# Tuning a minibinder against a DUF3108 protein

The target is a DUF3108 domain-containing protein from Mucilaginibacter.

Target sequence: MRKFILKLLLLFIAFAAHAQKGQLVIQKGSTLNYTLYLHGQQVAFELKVKHLQDSLVLDWKMRNTTSGTYVILHQALLKADKLNFVQPEANRVYVLPSDQTFFMISKSAFNHMLQYKNFVYDNTVYQLDTNRHLPATNLSNSEAWNTLHVIAQNETTELWILNNPDFPLICRIKGNPLGIDMILNTIK

Starting binder sequence: MTPDEAYRADRERLLAAGYLELDEDGELVISISDPDNPFDPDNPEHRAALLVYLYAKDPDAYAAYVA

Predicted complex (target, then binder):
Amino acid sequence: MRKFILKLLLLFIAFAAHAQKGQLVIQKGSTLNYTLYLHGQQVAFELKVKHLQDSLVLDWKMRNTTSGTYVILHQALLKADKLNFVQPEANRVYVLPSDQTFFMISKSAFNHMLQYKNFVYDNTVYQLDTNRHLPATNLSNSEAWNTLHVIAQNETTELWILNNPDFPLICRIKGNPLGIDMILNTIK
Amino acid sequence: MTPDEAYRADRERLLAAGYLELDEDGELVISISDPDNPFDPDNPEHRAALLVYLYAKDPDAYAAYVA
Repeated sequence: MRKFILKLLLLFIAFAAHAQKGQLVIQKGSTLNYTLYLHGQQVAFELKVKHLQDSLVLDWKMRNTTSGTYVILHQALLKADKLNFVQPEANRVYVLPSDQTFFMISKSAFNHMLQYKNFVYDNTVYQLDTNRHLPATNLSNSEAWNTLHVIAQNETTELWILNNPDFPLICRIKGNPLGIDMILNTIK
Repeated sequence: MTPDEAYRADRERLLAAGYLELDEDGELVISISDPDNPFDPDNPEHRAALLVYLYAKDPDAYAAYVA
């Protein structure tokens, strides 16, 4: 009887430790804090998830001084194949074209990456990088998550995509020839 | 009512109510500027503004949104 009670206690401790591991959930009220690199200049950029149902509504704030709203349409969340790098106007609702996302890739692109180790975005083939030394993102100690590192074929651009099929967030862009790179600092 | 008739009626109403604006080039933009009532697609007037915008700017996205 004492050995059975001890086994149950150890199982309970292991279960509680697992329950304390943060499951990364991006939902209404989540705040994504980025640093943008705009032609070498660092800019603080915050996204707040305001609506996440059939469309994604993001309130953006730049340098804590200007703000606006993005709308990513349901069709784009499912099947987009382009990133929109157009700087949004302040105090406007910017509805992205139905074939474009920002800060994430479409579900179709994400699923293709998992199945075939590549996907096409912006008429560019991104190949899944299987090298061992992928940097972990700098997130809080309560969260542990994997990014999928992809490299543009015959280009300098690299992306780090959150391995979350519900929200394949772009956590980092490096080497973008448009001069727009970014790093996700925190998710709150 | 046809989709085009609904569009014209809603466009006129939402422009008058300030949920839509025309920019300097005459292009339709969604203008929800009240900080106490930010853009929310579950708000019927905000959803109507989005639908009018899509009908004018991206008819394929409009059709997908109303399906």

Every structure and binding effect described here is a computational prediction rather than a measurement.

## 1. P41->T

With P41->T in place, the binder is predicted to hold the target more loosely than the starting design does. The original proline sits in a loop and rests against the target's H51 and V57. With threonine, the binder has no reliably predicted position on the target. Losing the ring's fit may matter, but there are no trustworthy new contacts to confirm it. The starting design remains the parent, the one that further mutations build on.

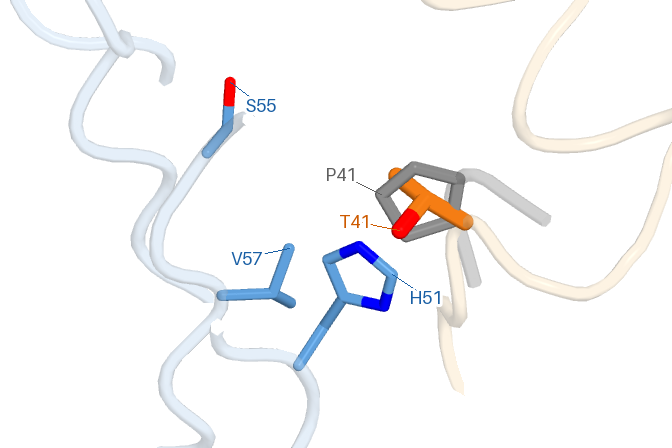
P41->T beside target H51, S55 and V57, with the old side chain in gray, the new one in orange and target residues in blue. Throughout, dashed lines are the polar contacts of just the one model drawn; only those that persist from model to model count as bonds in the text.

## 2. S31->A and Y65->E

With S31->A and Y65->E, predicted binding goes up. In the binder's third helix, Y65 leans on target L73, whereas glutamate hydrogen-bonds to target S55 and the backbone of H74. Loop residue S31 only grazes target R92, and alanine makes no lasting contact. The binder's E21 and V29 also lose their hold on R92.

The new hydrogen bonds are a plausible source of the gain, although neither mutation is tested alone. Both carry forward into the new parent.

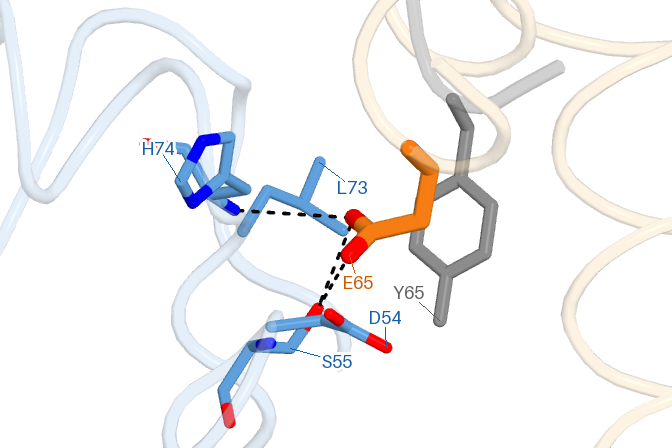
Y65->E with target D54, S55, L73 and H74.

## 3. F39->M and A48->L

The combination of F39->M and A48->L seems to hurt predicted binding. The parent's loop residue F39 spreads across target V57, T69, V71 and V93, and the more flexible methionine keeps only V93. Position 48, in the second helix, does not engage the target with either side chain. Binder P41 picks up target K50, which apparently does not make up for the rest. The parent stays.

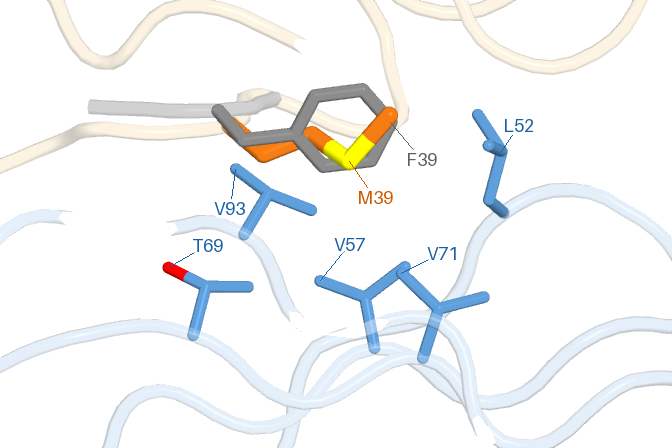
F39->M among target L52, V57, T69, V71 and V93.

## 4. F39->Y and A64->D

Computationally, the binder carrying F39->Y and A64->D compares very unfavorably with the parent. Tyrosine adds a hydroxyl to a ring lying on a mostly nonpolar patch. Aspartate puts a charge in the third helix, where A64 just brushes target H74 and Q75, and it generally suits helices less well than alanine. No dependable complex emerges, so the damage cannot be assigned to either mutation, and both are dropped.

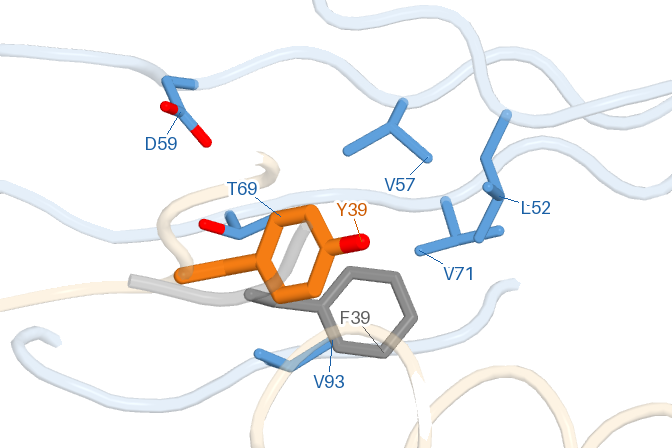
F39->Y with target L52, V57, D59, T69, V71 and V93.

## 5. A48->L

Once A48->L is made alone, the binder is expected to grip the target about as tightly as the parent does. Neither alanine nor the larger leucine makes a persistent contact from this helix position. This suggests that the methionine caused the loss in design 3. The parent keeps A48.

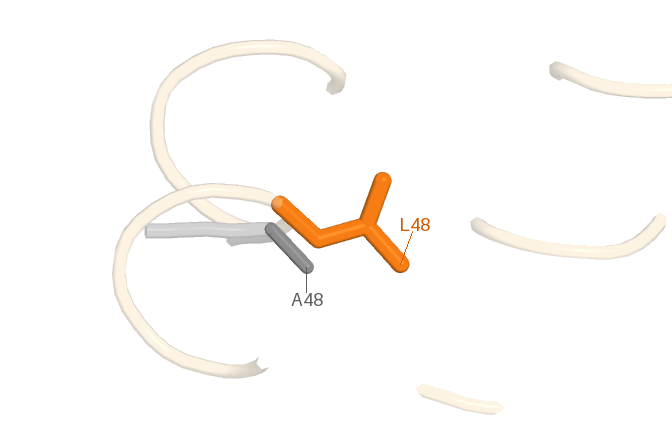
A48->L, with no target residue near enough to draw.

## 6. F39->Y

With F39->Y on its own, the modelled binder holds the target more loosely. Tyrosine still covers target V57, V71 and V93 but loses T69, and binder S33 comes away from target N91. The hydroxyl may alter how the loop settles. The drop is smaller than in design 4, which implies that A64->D added harm there. The parent is unchanged.

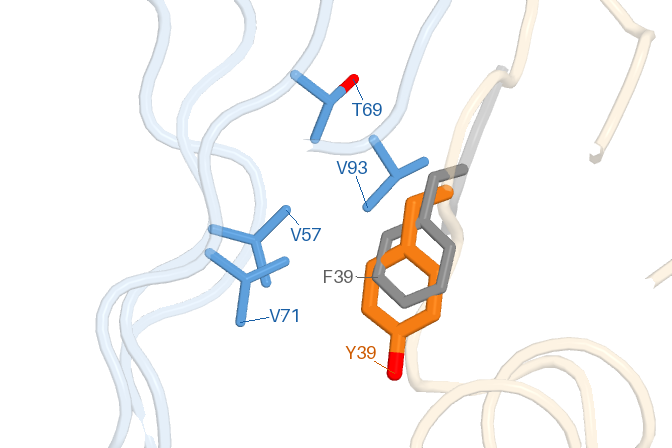
F39->Y against target V57, T69, V71 and V93.

## 7. N43->D

What happens to predicted binding with N43->D is that it goes down. This loop position has no stable contact with the target as either asparagine or aspartate. Binder S33 again loses target N91, so the added charge may disturb the loop, but the contacts do not really explain the result. The mutation is left behind.

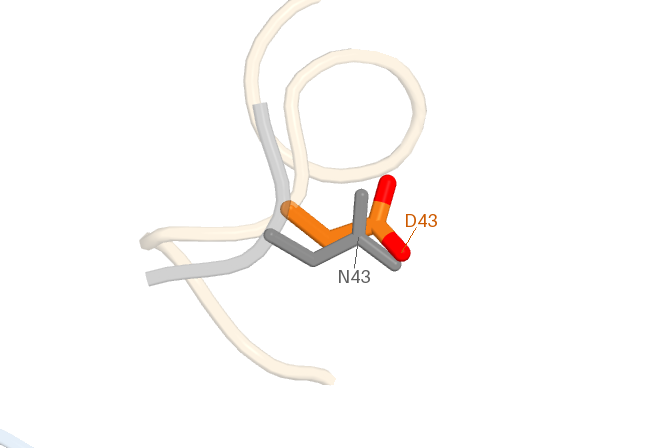
N43->D, with no target residue within drawing range.

## 8. F39->L and Y53->H

Pairing F39->L with Y53->H appears to hurt predicted binding badly. Leucine replaces the flat ring on the target's valine-rich patch with a branched side chain. In the second helix, histidine puts a smaller, more polar ring where Y53 meets target V95. Either could spoil the fit, but the binder's placement becomes too uncertain to tell. Neither mutation is kept.

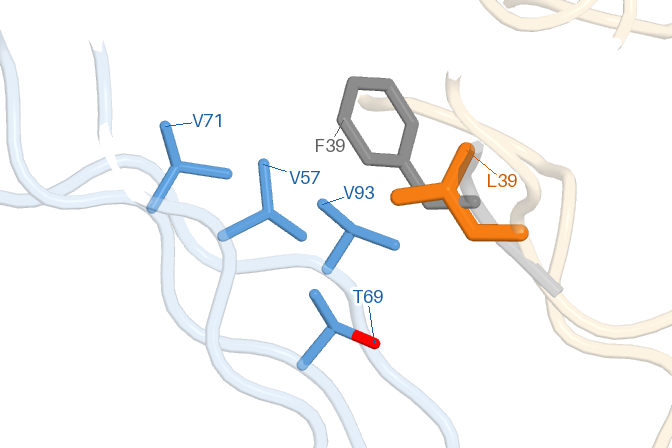
F39->L near target V57, T69, V71 and V93.

## 9. L50->V and Y53->V

In the computation, the binder with L50->V and Y53->V fares far worse than the parent. L50 and Y53 lie about a turn apart on the second helix, and both press against target V95. Valine has a shorter reach and is less comfortable in a helix, so the pair may weaken both the packing and the helix behind it. No convincing bound arrangement is found, and the parent stands.

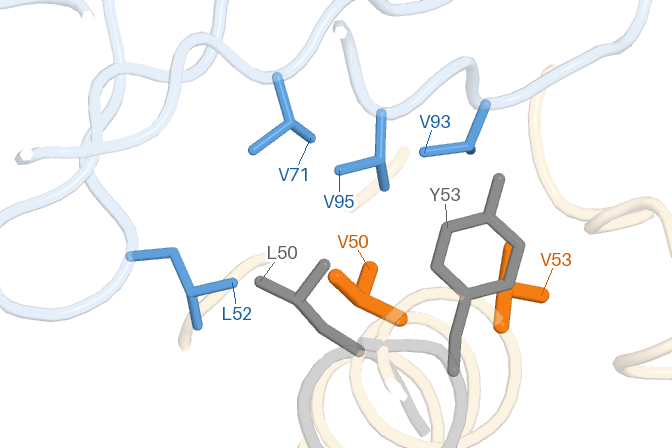
L50->V and Y53->V with target L52, V71, V93 and V95.

## 10. D42->S and E65->R

Once D42->S and E65->R are made, the predicted grip is much looser than the parent's. Serine removes the charge that lets loop residue D42 form a salt bridge with target K28. Arginine puts a long, positive hydrogen-bond donor where E65 accepts bonds from target S55 and the H74 backbone. Both losses are plausible causes, though the variant cannot be placed with confidence. The parent retains both acidic residues.

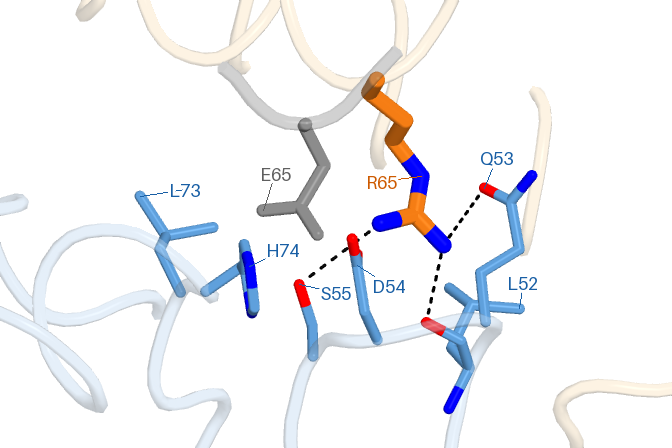
E65->R alongside target L52, Q53, D54, S55, L73 and H74.

## 11. F39->E

With F39->E introduced, the binder is predicted to hold the target more tightly. Glutamate gives up the ring's packing against target V57, T69, V71 and V93 and makes no steady contact of its own. Instead, the binder shifts on the target. Its I32 now meets target G68 and N91, and its P41 trades target V57 for K28. Binder S33 loses target N91, and binder D58 loses a hydrogen bond to target S98.

Position 39 evidently need not be hydrophobic. Perhaps methionine and tyrosine merely fit the old arrangement less well, while a charge favors a different one. This design becomes the parent.

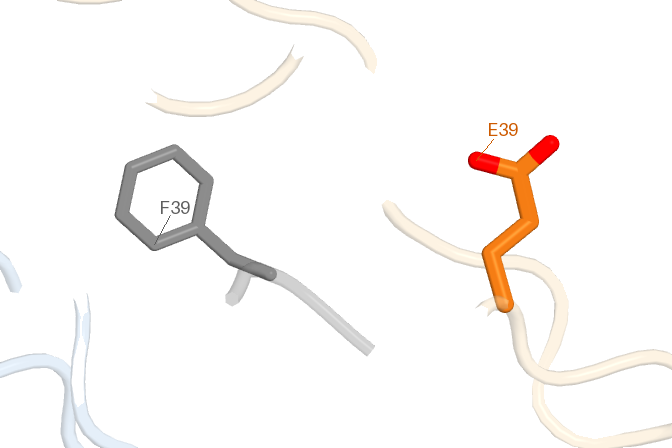
F39->E, with the old binder laid onto the new pose and no target residue close enough to draw.

## 12. E24->V and L50->T

With E24->V and L50->T, computed binding falls steeply. Valine erases the salt bridge between loop residue E24 and target R92. L50 nestles against target V71, L73 and V95, which the shorter, more polar threonine scarcely reaches. Target S55 also switches its hydrogen bond from binder E65 to binder R47. A charge pair and a nonpolar anchor are lost together, so their shares are unknown. Both mutations are discarded.

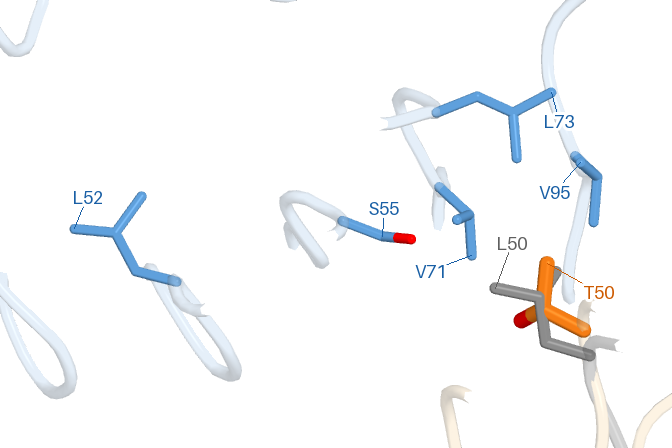
L50->T facing target L52, S55, V71, L73 and V95.

## 13. A6->R and I32->P

Making A6->R and I32->P together seems to help predicted binding. Position 6, in the first helix, has no regular target contact before or after. In the loop, I32 lies against target G68 and N91, while proline only skims N91 and V93. Binder P41 also loses target K28.

These thinner contacts do not explain the gain. Proline might stiffen the loop in a useful shape, but its effect is not separated from the arginine's. Both mutations join the parent.

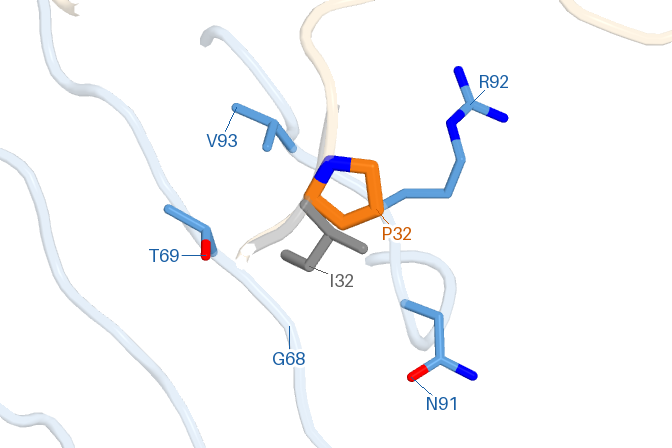
I32->P with target G68, T69, N91, R92 and V93.

## 14. V29->R and Y53->A

Computationally, the design with V29->R and Y53->A binds far less well than the parent. V29, on the second strand, has no consistent target contact, but arginine there may bring a like charge near target R92. Alanine strips away the ring that rests on target V95. The resulting complex is too uncertain to read. This echoes the earlier losses on replacing Y53, though each involves a second mutation. The parent stays.

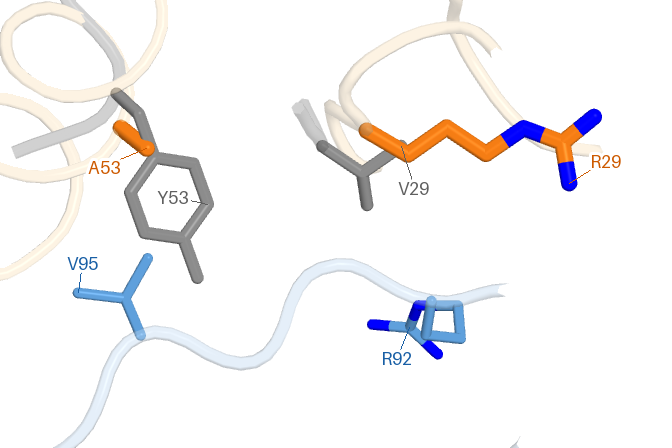
Y53->A and V29->R near target R92 and V95, with the variant laid onto the earlier design's pose.

## 15. A9->E and P41->N

Once A9->E and P41->N are made, the binder is expected to grip more tightly than the parent. Position 9, in the first helix, stays out of the interface. The parent's P41 touches target K50, whereas asparagine hydrogen-bonds to the backbone of target H51 and sits against L52.

Other contacts adjust too. Binder E39 gains a salt bridge with target K28, P32 settles onto target V93, and R47 leaves target D54 for L52, while E65 loses some packing against target H74. Asparagine's amide may reach a backbone partner that threonine could not, although design 1 had a different parent and A9->E could contribute. Both mutations are kept.

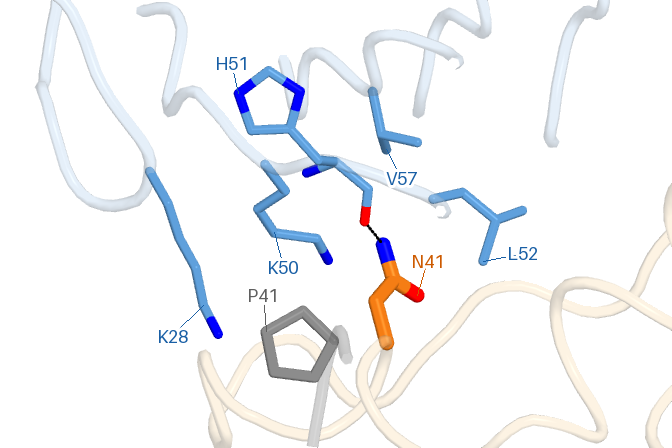
P41->N among target K28, K50, H51, L52 and V57.

## 16. R47->G and A64->K

With R47->G and A64->K in place, the binder is predicted to hold the target far more loosely. R47 lies along target L52 and Q53 and hydrogen-bonds to Q53. Glycine removes that side chain and may loosen the second helix. Lysine adds bulk and charge where A64 fits against target Q75. With no trustworthy structure for the variant, either could be responsible, and neither is kept.

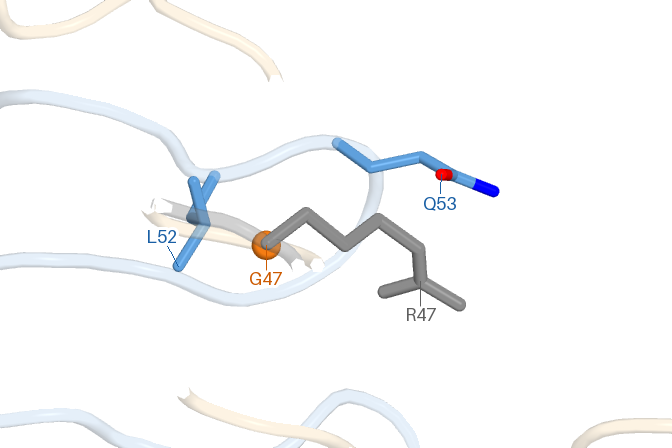
R47->G beside target L52 and Q53, with the variant laid onto the earlier design's pose.

## The resulting binder

The best design overall is design 15, which carries A6->R, A9->E, S31->A, I32->P, F39->E, P41->N and Y65->E. It is predicted to bind far better than the starting design, and its interface is modelled with confidence.

Final binder sequence: MTPDERYREDRERLLAAGYLELDEDGELVIAPSDPDNPEDNDNPEHRAALLVYLYAKDPDAYAAEVA

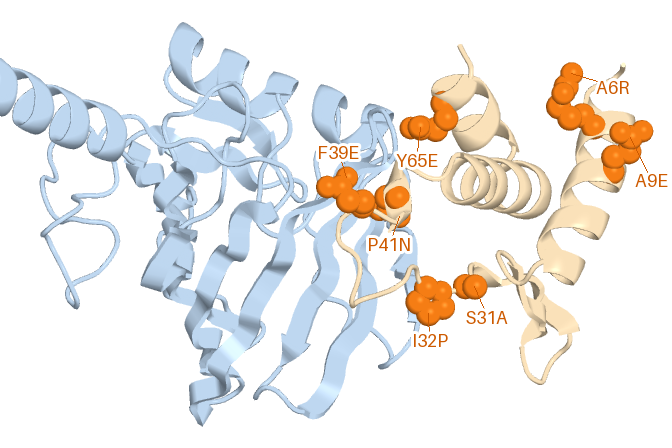
The whole final complex, with the target in pale blue, the binder in pale orange and side chains that differ from the start as orange spheres.

## What this target wants from a binder

The predictions favor large hydrophobic side chains on the binder's second helix. L50 meets target L52, V71, L73 and V95, Y53 covers target V95, and L54 rests on target L73. Binder I30 and P32 extend this nonpolar surface to target V93.

Around that center, they favor well-matched polar groups. Acidic binder residues pair with the target's basic ones: E24 with R92, and E39 and D42 with K28. Hydrogen bonds link binder S33 to target K50, N41 to the target's H51 backbone, R47 to target Q53, and E65 to target S55 and the H74 backbone. A small alanine at binder position 64 fits beside target Q75.

The predictions disfavor designs that shrink binder R47, L50 or Y53, remove the acids at 24, 42 or 65, or put a charge at 64, though all of that evidence comes from paired mutations. P41->T, F39->Y and N43->D each lower predicted binding alone. At binder position 39, the conservative swap to tyrosine loses ground while glutamate gains it, so a well-packed ring is not necessarily the side chain the predictions favor most.